Q: An arginine in one of the target's loops meets several parts of the starting binder at once. The target is a TlpA disulfide reductase family protein from an unclassified Sulfurimonas, and the binder is a 68-residue miniprotein.

Target: MKRIIMMMAALLLTMSSAGAVEMFTLKAAGEKTIAATEMPNGMRFRGYDGKPVLVNFFGKQCRYCKKEIPHLEELKKRYGGRIGIIGIHMQGRMMPQERAQIAGKAGFNYPVFEYEDNMAIVQHIGSRARFNGSIPFNIVFNGKGEVSEIIPGYLSDKDLEMIFSELLKK

Starting binder: QTKEEVLRNSVFFFAWSDPKQIKERVEKKSKKYPEIADKLKALAKLKKENPEKFKDPKYLLKLVKEVV

How do they fit together?

A: Every structure and binding effect here is a model's prediction, not an experimental finding. The binder's first helix lies against that arginine, Arg130, and the target strand containing Ile150, while its second helix offers positive charges to target Glu149 and Glu166. Each variant is compared with the parent sequence, the best design so far.

Q: If the binder's Asp18Tyr variant were built, would it be expected to beat the parent sequence?

A: Probably not; it would fall short. Binder Asp18 sits in a loop, only grazing target Asn41. The variant cannot be placed reliably, so contacts don't explain the decline.

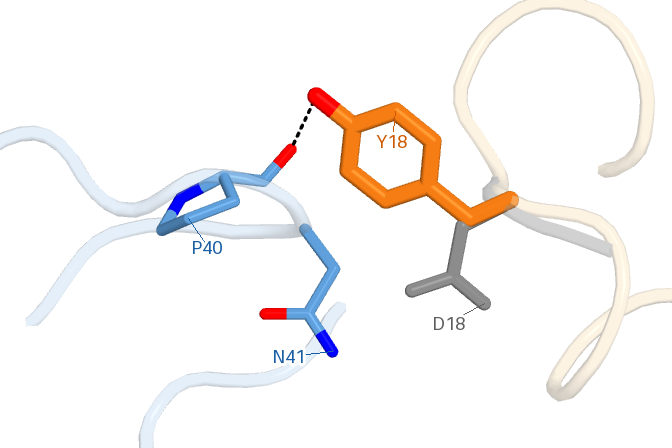
Asp18Tyr beside target Pro40 and Asn41, with the old side chain gray, the new one orange and target residues blue. The close-ups each come from a single predicted structure, whose polar contacts are dashed; some don't hold up in repeat predictions, and the text doesn't count them.

Q: Where is Trp16Glu with Gln21Leu predicted to land?

A: Far below the parent. Binder Trp16, on the first helix, nestles among target Asn41, Gly42, Arg128, Ala129, Ile139, Phe141, Val147 and Ile150, whereas Gln21, on the second, hardly reaches the target. No dependable arrangement emerges. A charge probably suits that largely oily pocket poorly, though the swaps aren't separated.

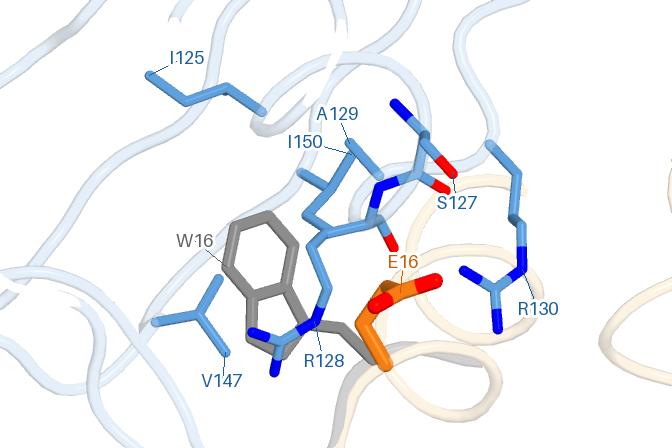
Trp16Glu laid onto the earlier pose, near target Ile125, Arg128, Val147 and Ile150.

Q: Pick the word for the predicted binding of Gln1Lys with Phe12Ser: stronger or weaker?

A: Weaker. Binder Gln1 rests against target Asp159 and makes a backbone hydrogen bond with it. Phe12, on the first helix, covers target Arg130, Ile150 and Pro152. The variant's placement is uncertain, but losing the ring may cost more than a lysine near an acid could repay.

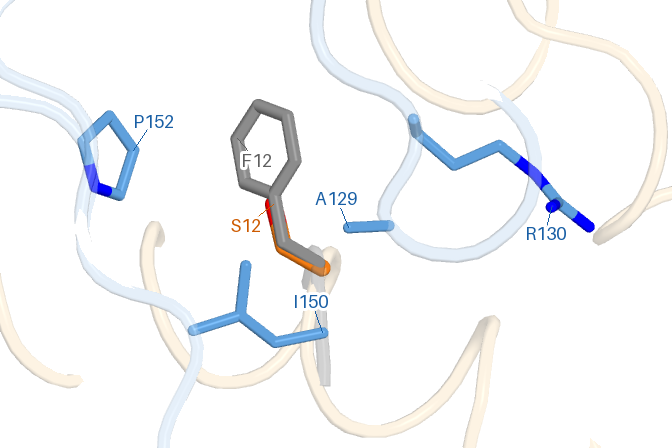
Phe12Ser with target Ala129, Arg130, Ile150 and Pro152.

Q: Where does Asn9Trp with Ser17Trp stand in predicted binding?

A: Far behind the parent. Binder Asn9, on the first helix, leans on target Ile151, and loop residue Ser17 brushes target Val147. No trustworthy complex results; either bulky ring might crowd the interface.

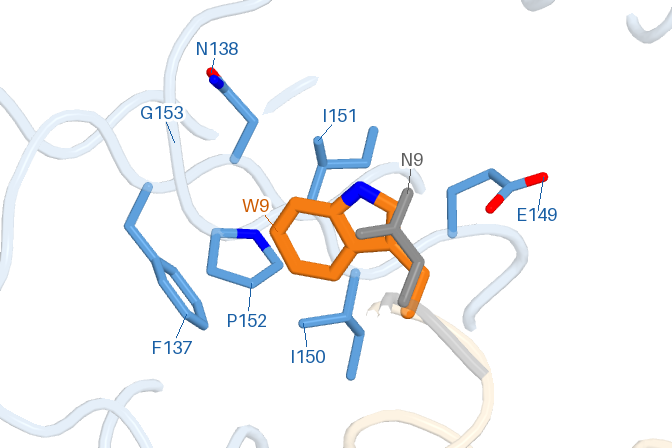
Asn9Trp laid onto the earlier pose, near target Ile150, Ile151 and Pro152.

Q: Does Phe12Tyr with Trp16Gln gain or lose computed affinity?

A: It loses a great deal, and its position on the target is unresolved. Binder position 12 keeps a ring, while 16 trades one for a polar amide. Underfilling the pocket is a plausible cause, but this pair cannot assign blame.

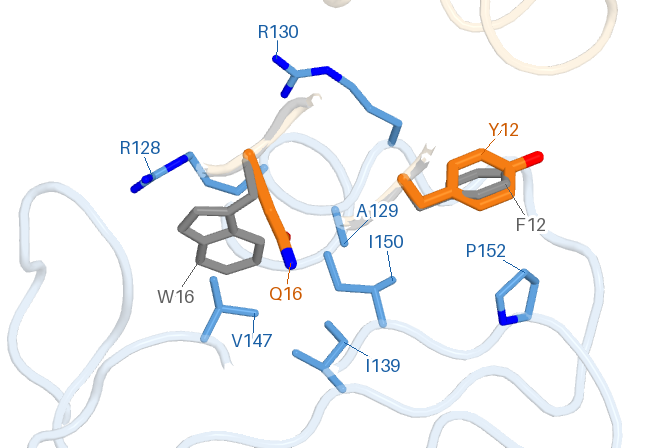
Trp16Gln and Phe12Tyr laid onto the earlier pose, near target Arg128, Arg130, Val147 and Ile150.

Q: I can only budget for predicted improvements. Does Lys3Ala with Phe12His qualify?

A: It doesn't; predicted binding goes down. Binder Lys3, early in the first helix, has no lasting target contact. Histidine is smaller and more polar than phenylalanine and may cover target Ile150 and Pro152 less well, though there is no firm structure to check.

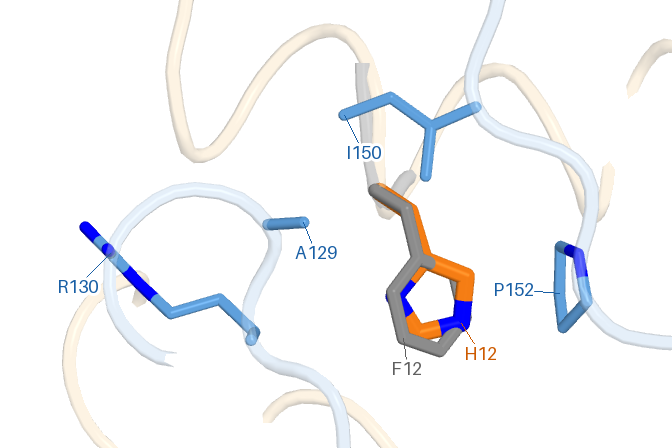
Phe12His laid onto the earlier pose, near target Arg130, Ile150 and Pro152.

Q: Would Trp16Ile be expected to outbind the parent?

A: Probably not; it would fall far short, with no convincing placement. This swap stands alone, and isoleucine is hydrophobic, so oiliness seems insufficient. The target's pocket apparently needs tryptophan's broad, flat ring.

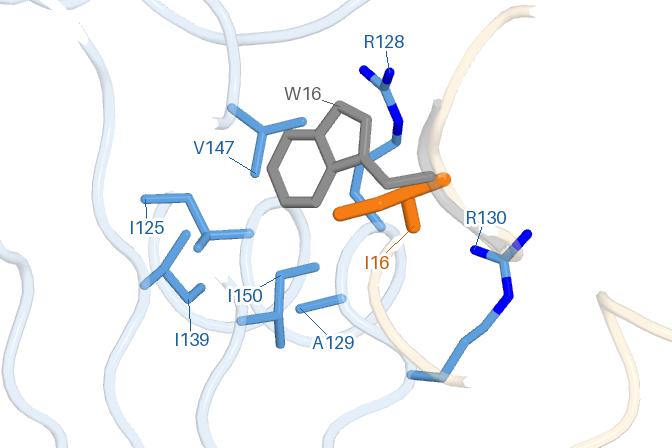
Trp16Ile laid onto the earlier pose, near target Arg128, Ile139, Val147 and Ile150.

Q: Where does Gln1Met land in the predictions?

A: Far above the parent, and it becomes the new parent sequence. Binder Met1 keeps both the backbone hydrogen bond and the close contact with target Asp159. Elsewhere, binder Phe12 reaches target Phe137, and binder Pro57 meets target Arg130. Methionine may settle the helix's start more snugly, but its unchanged contacts don't explain so large a gain.

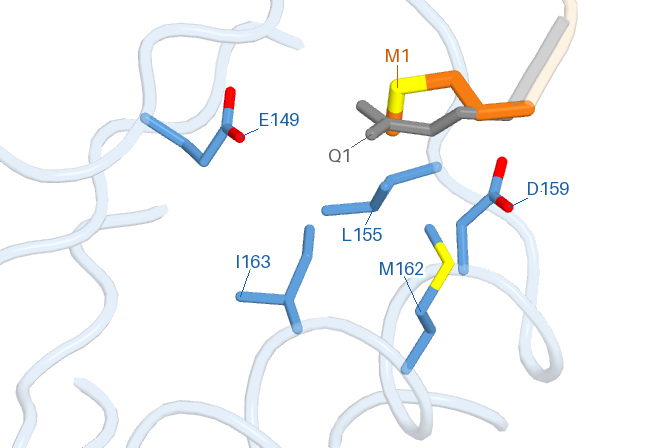
Gln1Met with target Leu155, Asp159, Met162 and Ile163.

Q: Is Arg8Tyr with Gln21Thr predicted to bind more strongly or more weakly?

A: Much more weakly. On the binder's first helix, Tyr8 still touches target Pro152 but lacks arginine's hydrogen bond to its backbone. In this parent, binder Gln21 hydrogen-bonds to target Asn41 and the Val147 backbone; the shorter threonine keeps only the Asn41 link. Binder Asp18 also loses a bond to Asn41, and Phe12 and Trp16 lose some packing. Either swap could be responsible.

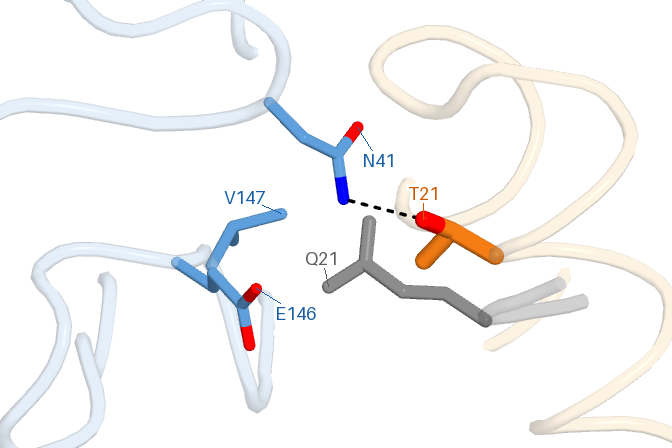
Gln21Thr with target Asn41, Glu146 and Val147.

Q: Where does the prediction put Phe12Ile with Lys28Arg?

A: Far behind the parent. Binder Ile12 holds target Ile150 and Pro152 but misses Arg130 and Phe137. On the binder's second helix, Arg28 exchanges lysine's salt bridge to target Glu166 for one to Glu149, adding a hydrogen bond to the Ser148 backbone. Binder Arg8 lets go of target Pro152. The new polar links apparently cannot offset the losses.

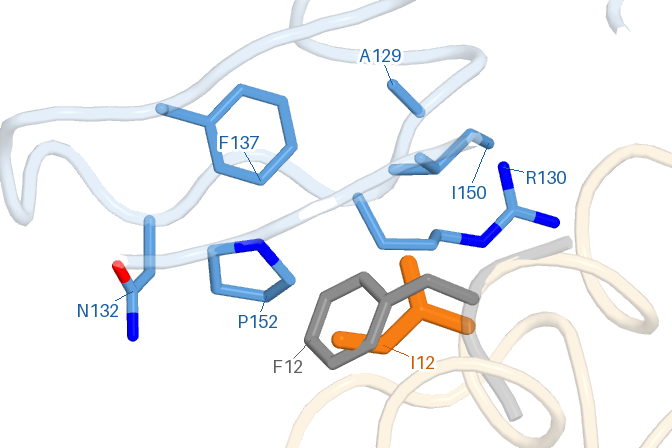
Phe12Ile with target Arg130, Phe137, Ile150 and Pro152.

Q: Does modelled affinity rise or fall for Asn9Ser with Arg25Phe?

A: It falls. Binder Ser9 hydrogen-bonds to the backbone of target Ile150 but gives up asparagine's packing against Ile150 and Ile151. On the second helix, Phe25 forfeits arginine's salt bridge to target Glu149. Binder Arg8 loses its hydrogen bond too, and binder Lys55 and Pro57 leave target Arg130. Neither swap can be singled out.

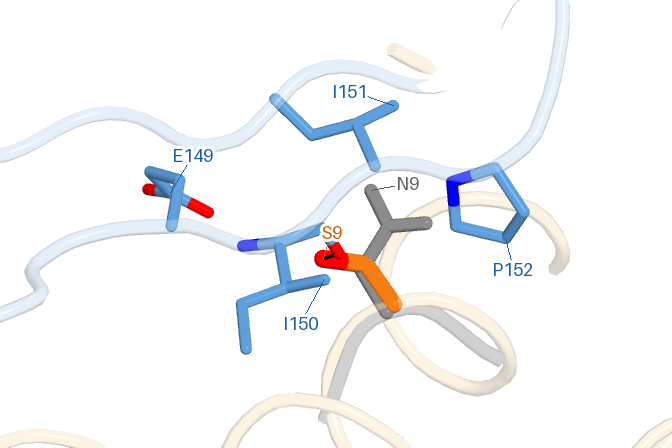
Asn9Ser with target Glu149, Ile150, Ile151 and Pro152.

Q: Going by predicted binding, does Phe12Ala earn a place in my budget?

A: It doesn't; predicted binding drops sharply. Binder Ala12 touches only target Ile150, abandoning Arg130, Phe137 and Pro152. Binder Met1 loses its packing against target Asp159, and Arg8 its hydrogen bond, suggesting that the ring helps seat the whole helix.

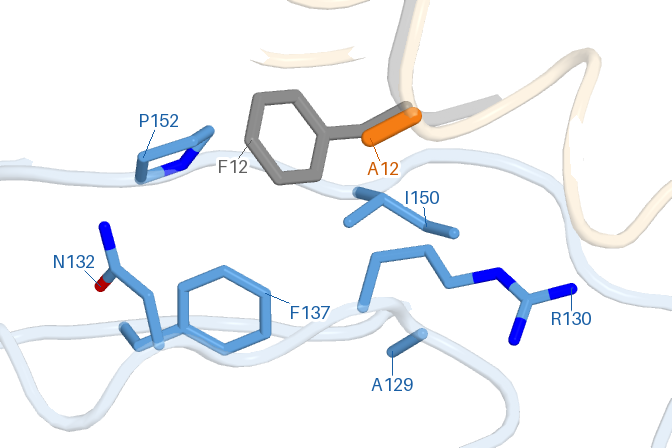
Phe12Ala with target Arg130, Phe137, Ile150 and Pro152.

Q: Would Phe12Tyr with Arg25Tyr be expected to beat the parent?

A: Most likely, yes, and both swaps carry forward. Binder Tyr12 keeps a ring against target Arg130, Ile150 and Pro152, though not Phe137. Binder Tyr25 only skims target Ser148 and Glu149, so the salt bridge at 25 appears dispensable. The contacts don't explain the gain, and neither swap earns sole credit. The earlier Phe12Tyr loss now points more toward its partner, Trp16Gln.

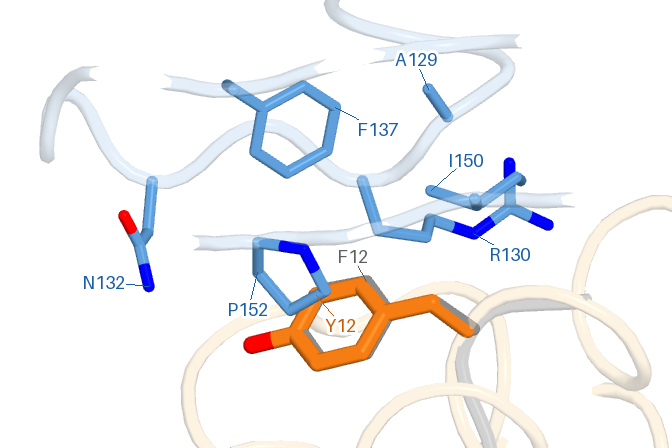
Phe12Tyr with target Arg130, Phe137, Ile150 and Pro152.

Q: Where is Lys29Pro predicted to land?

A: Far below the parent. Binder Lys29 forms a salt bridge with target Glu149; proline makes no stable contact, and the binder sits differently. Proline removes both the charge and a backbone hydrogen-bond donor, so it may also distort the second helix.

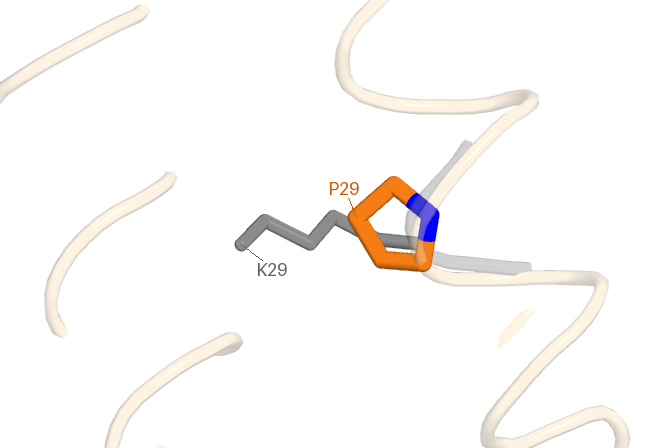
Lys29Pro with the old binder laid onto the new pose and no target residue close enough to draw.

Q: Stronger or weaker in the prediction: Ser17Ala with Phe54Trp?

A: Stronger, and both swaps join the parent sequence. Binder Ala17 grazes target Val147 as serine does, and Trp54, on the fourth helix, keeps the backbone hydrogen bond to target Arg130. Binder Trp16 exchanges target Ile139 for Ile125, while binder Ala15 loses a backbone bond to Arg130. A subtle reseating is possible, but the contacts reveal neither the cause nor which swap matters.

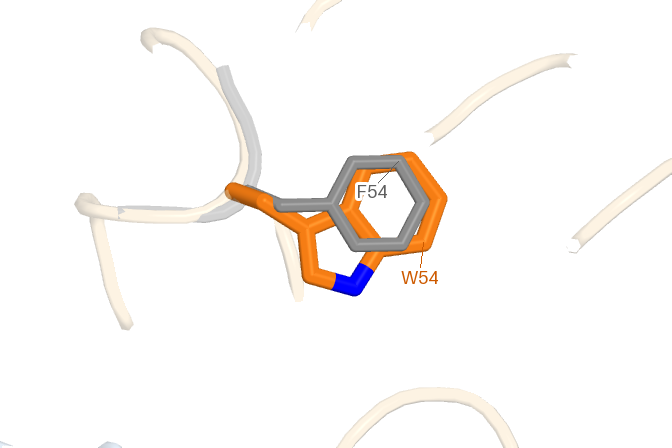
Phe54Trp, with no target residue close enough to draw.

Q: Where does Met1Gly with Gln21Ala stand in predicted binding?

A: Behind the parent. Binder Gly1 keeps the backbone bond to target Asp159 but has no side chain to lay against it. Binder Ala21 loses the hydrogen bonds to target Asn41 and Val147. Either loss could matter, even though binder Trp16 regains target Ile139.

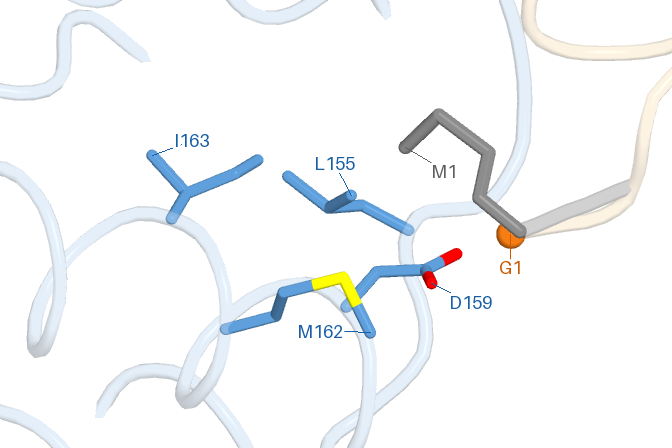
Met1Gly with target Leu155, Asp159, Met162 and Ile163.

Q: Which design comes out best overall?

A: The one carrying Gln1Met, Phe12Tyr, Ser17Ala, Arg25Tyr and Phe54Trp. It is predicted to bind far better than the start, and its interface is modelled with confidence.

Final binder: MTKEEVLRNSVYFFAWADPKQIKEYVEKKSKKYPEIADKLKALAKLKKENPEKWKDPKYLLKLVKEVV

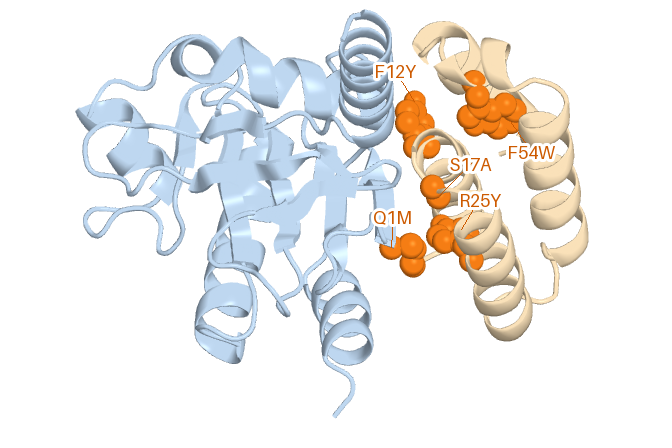
The whole final complex, with the target pale blue, the binder pale orange and side chains that differ from the start as orange spheres.

Q: What does this target want from a binder?

A: The predictions favor two aromatic anchors on the binder's first helix: tryptophan at 16, filling the pocket lined by target Ala129, Phe141, Val147 and Ile150, and tyrosine or phenylalanine at 12, spanning target Arg130, Ile150 and Pro152. They also favor methionine at binder position 1, beside target Asp159.

Polar links surround that core, though most are tested only in pairs of swaps. Binder Arg8 reaches the target's Pro152 backbone, binder Gln21 bridges target Asn41 and Val147, and binder Lys28 and Lys29 pair with target Glu166 and Glu149. Binder residues 54, 55, 57 and 60 gather around target Arg130.

The predictions argue against shrinking either anchor, putting proline at binder position 29 or tyrosine at 18, and adding tryptophans at 9 and 17 together.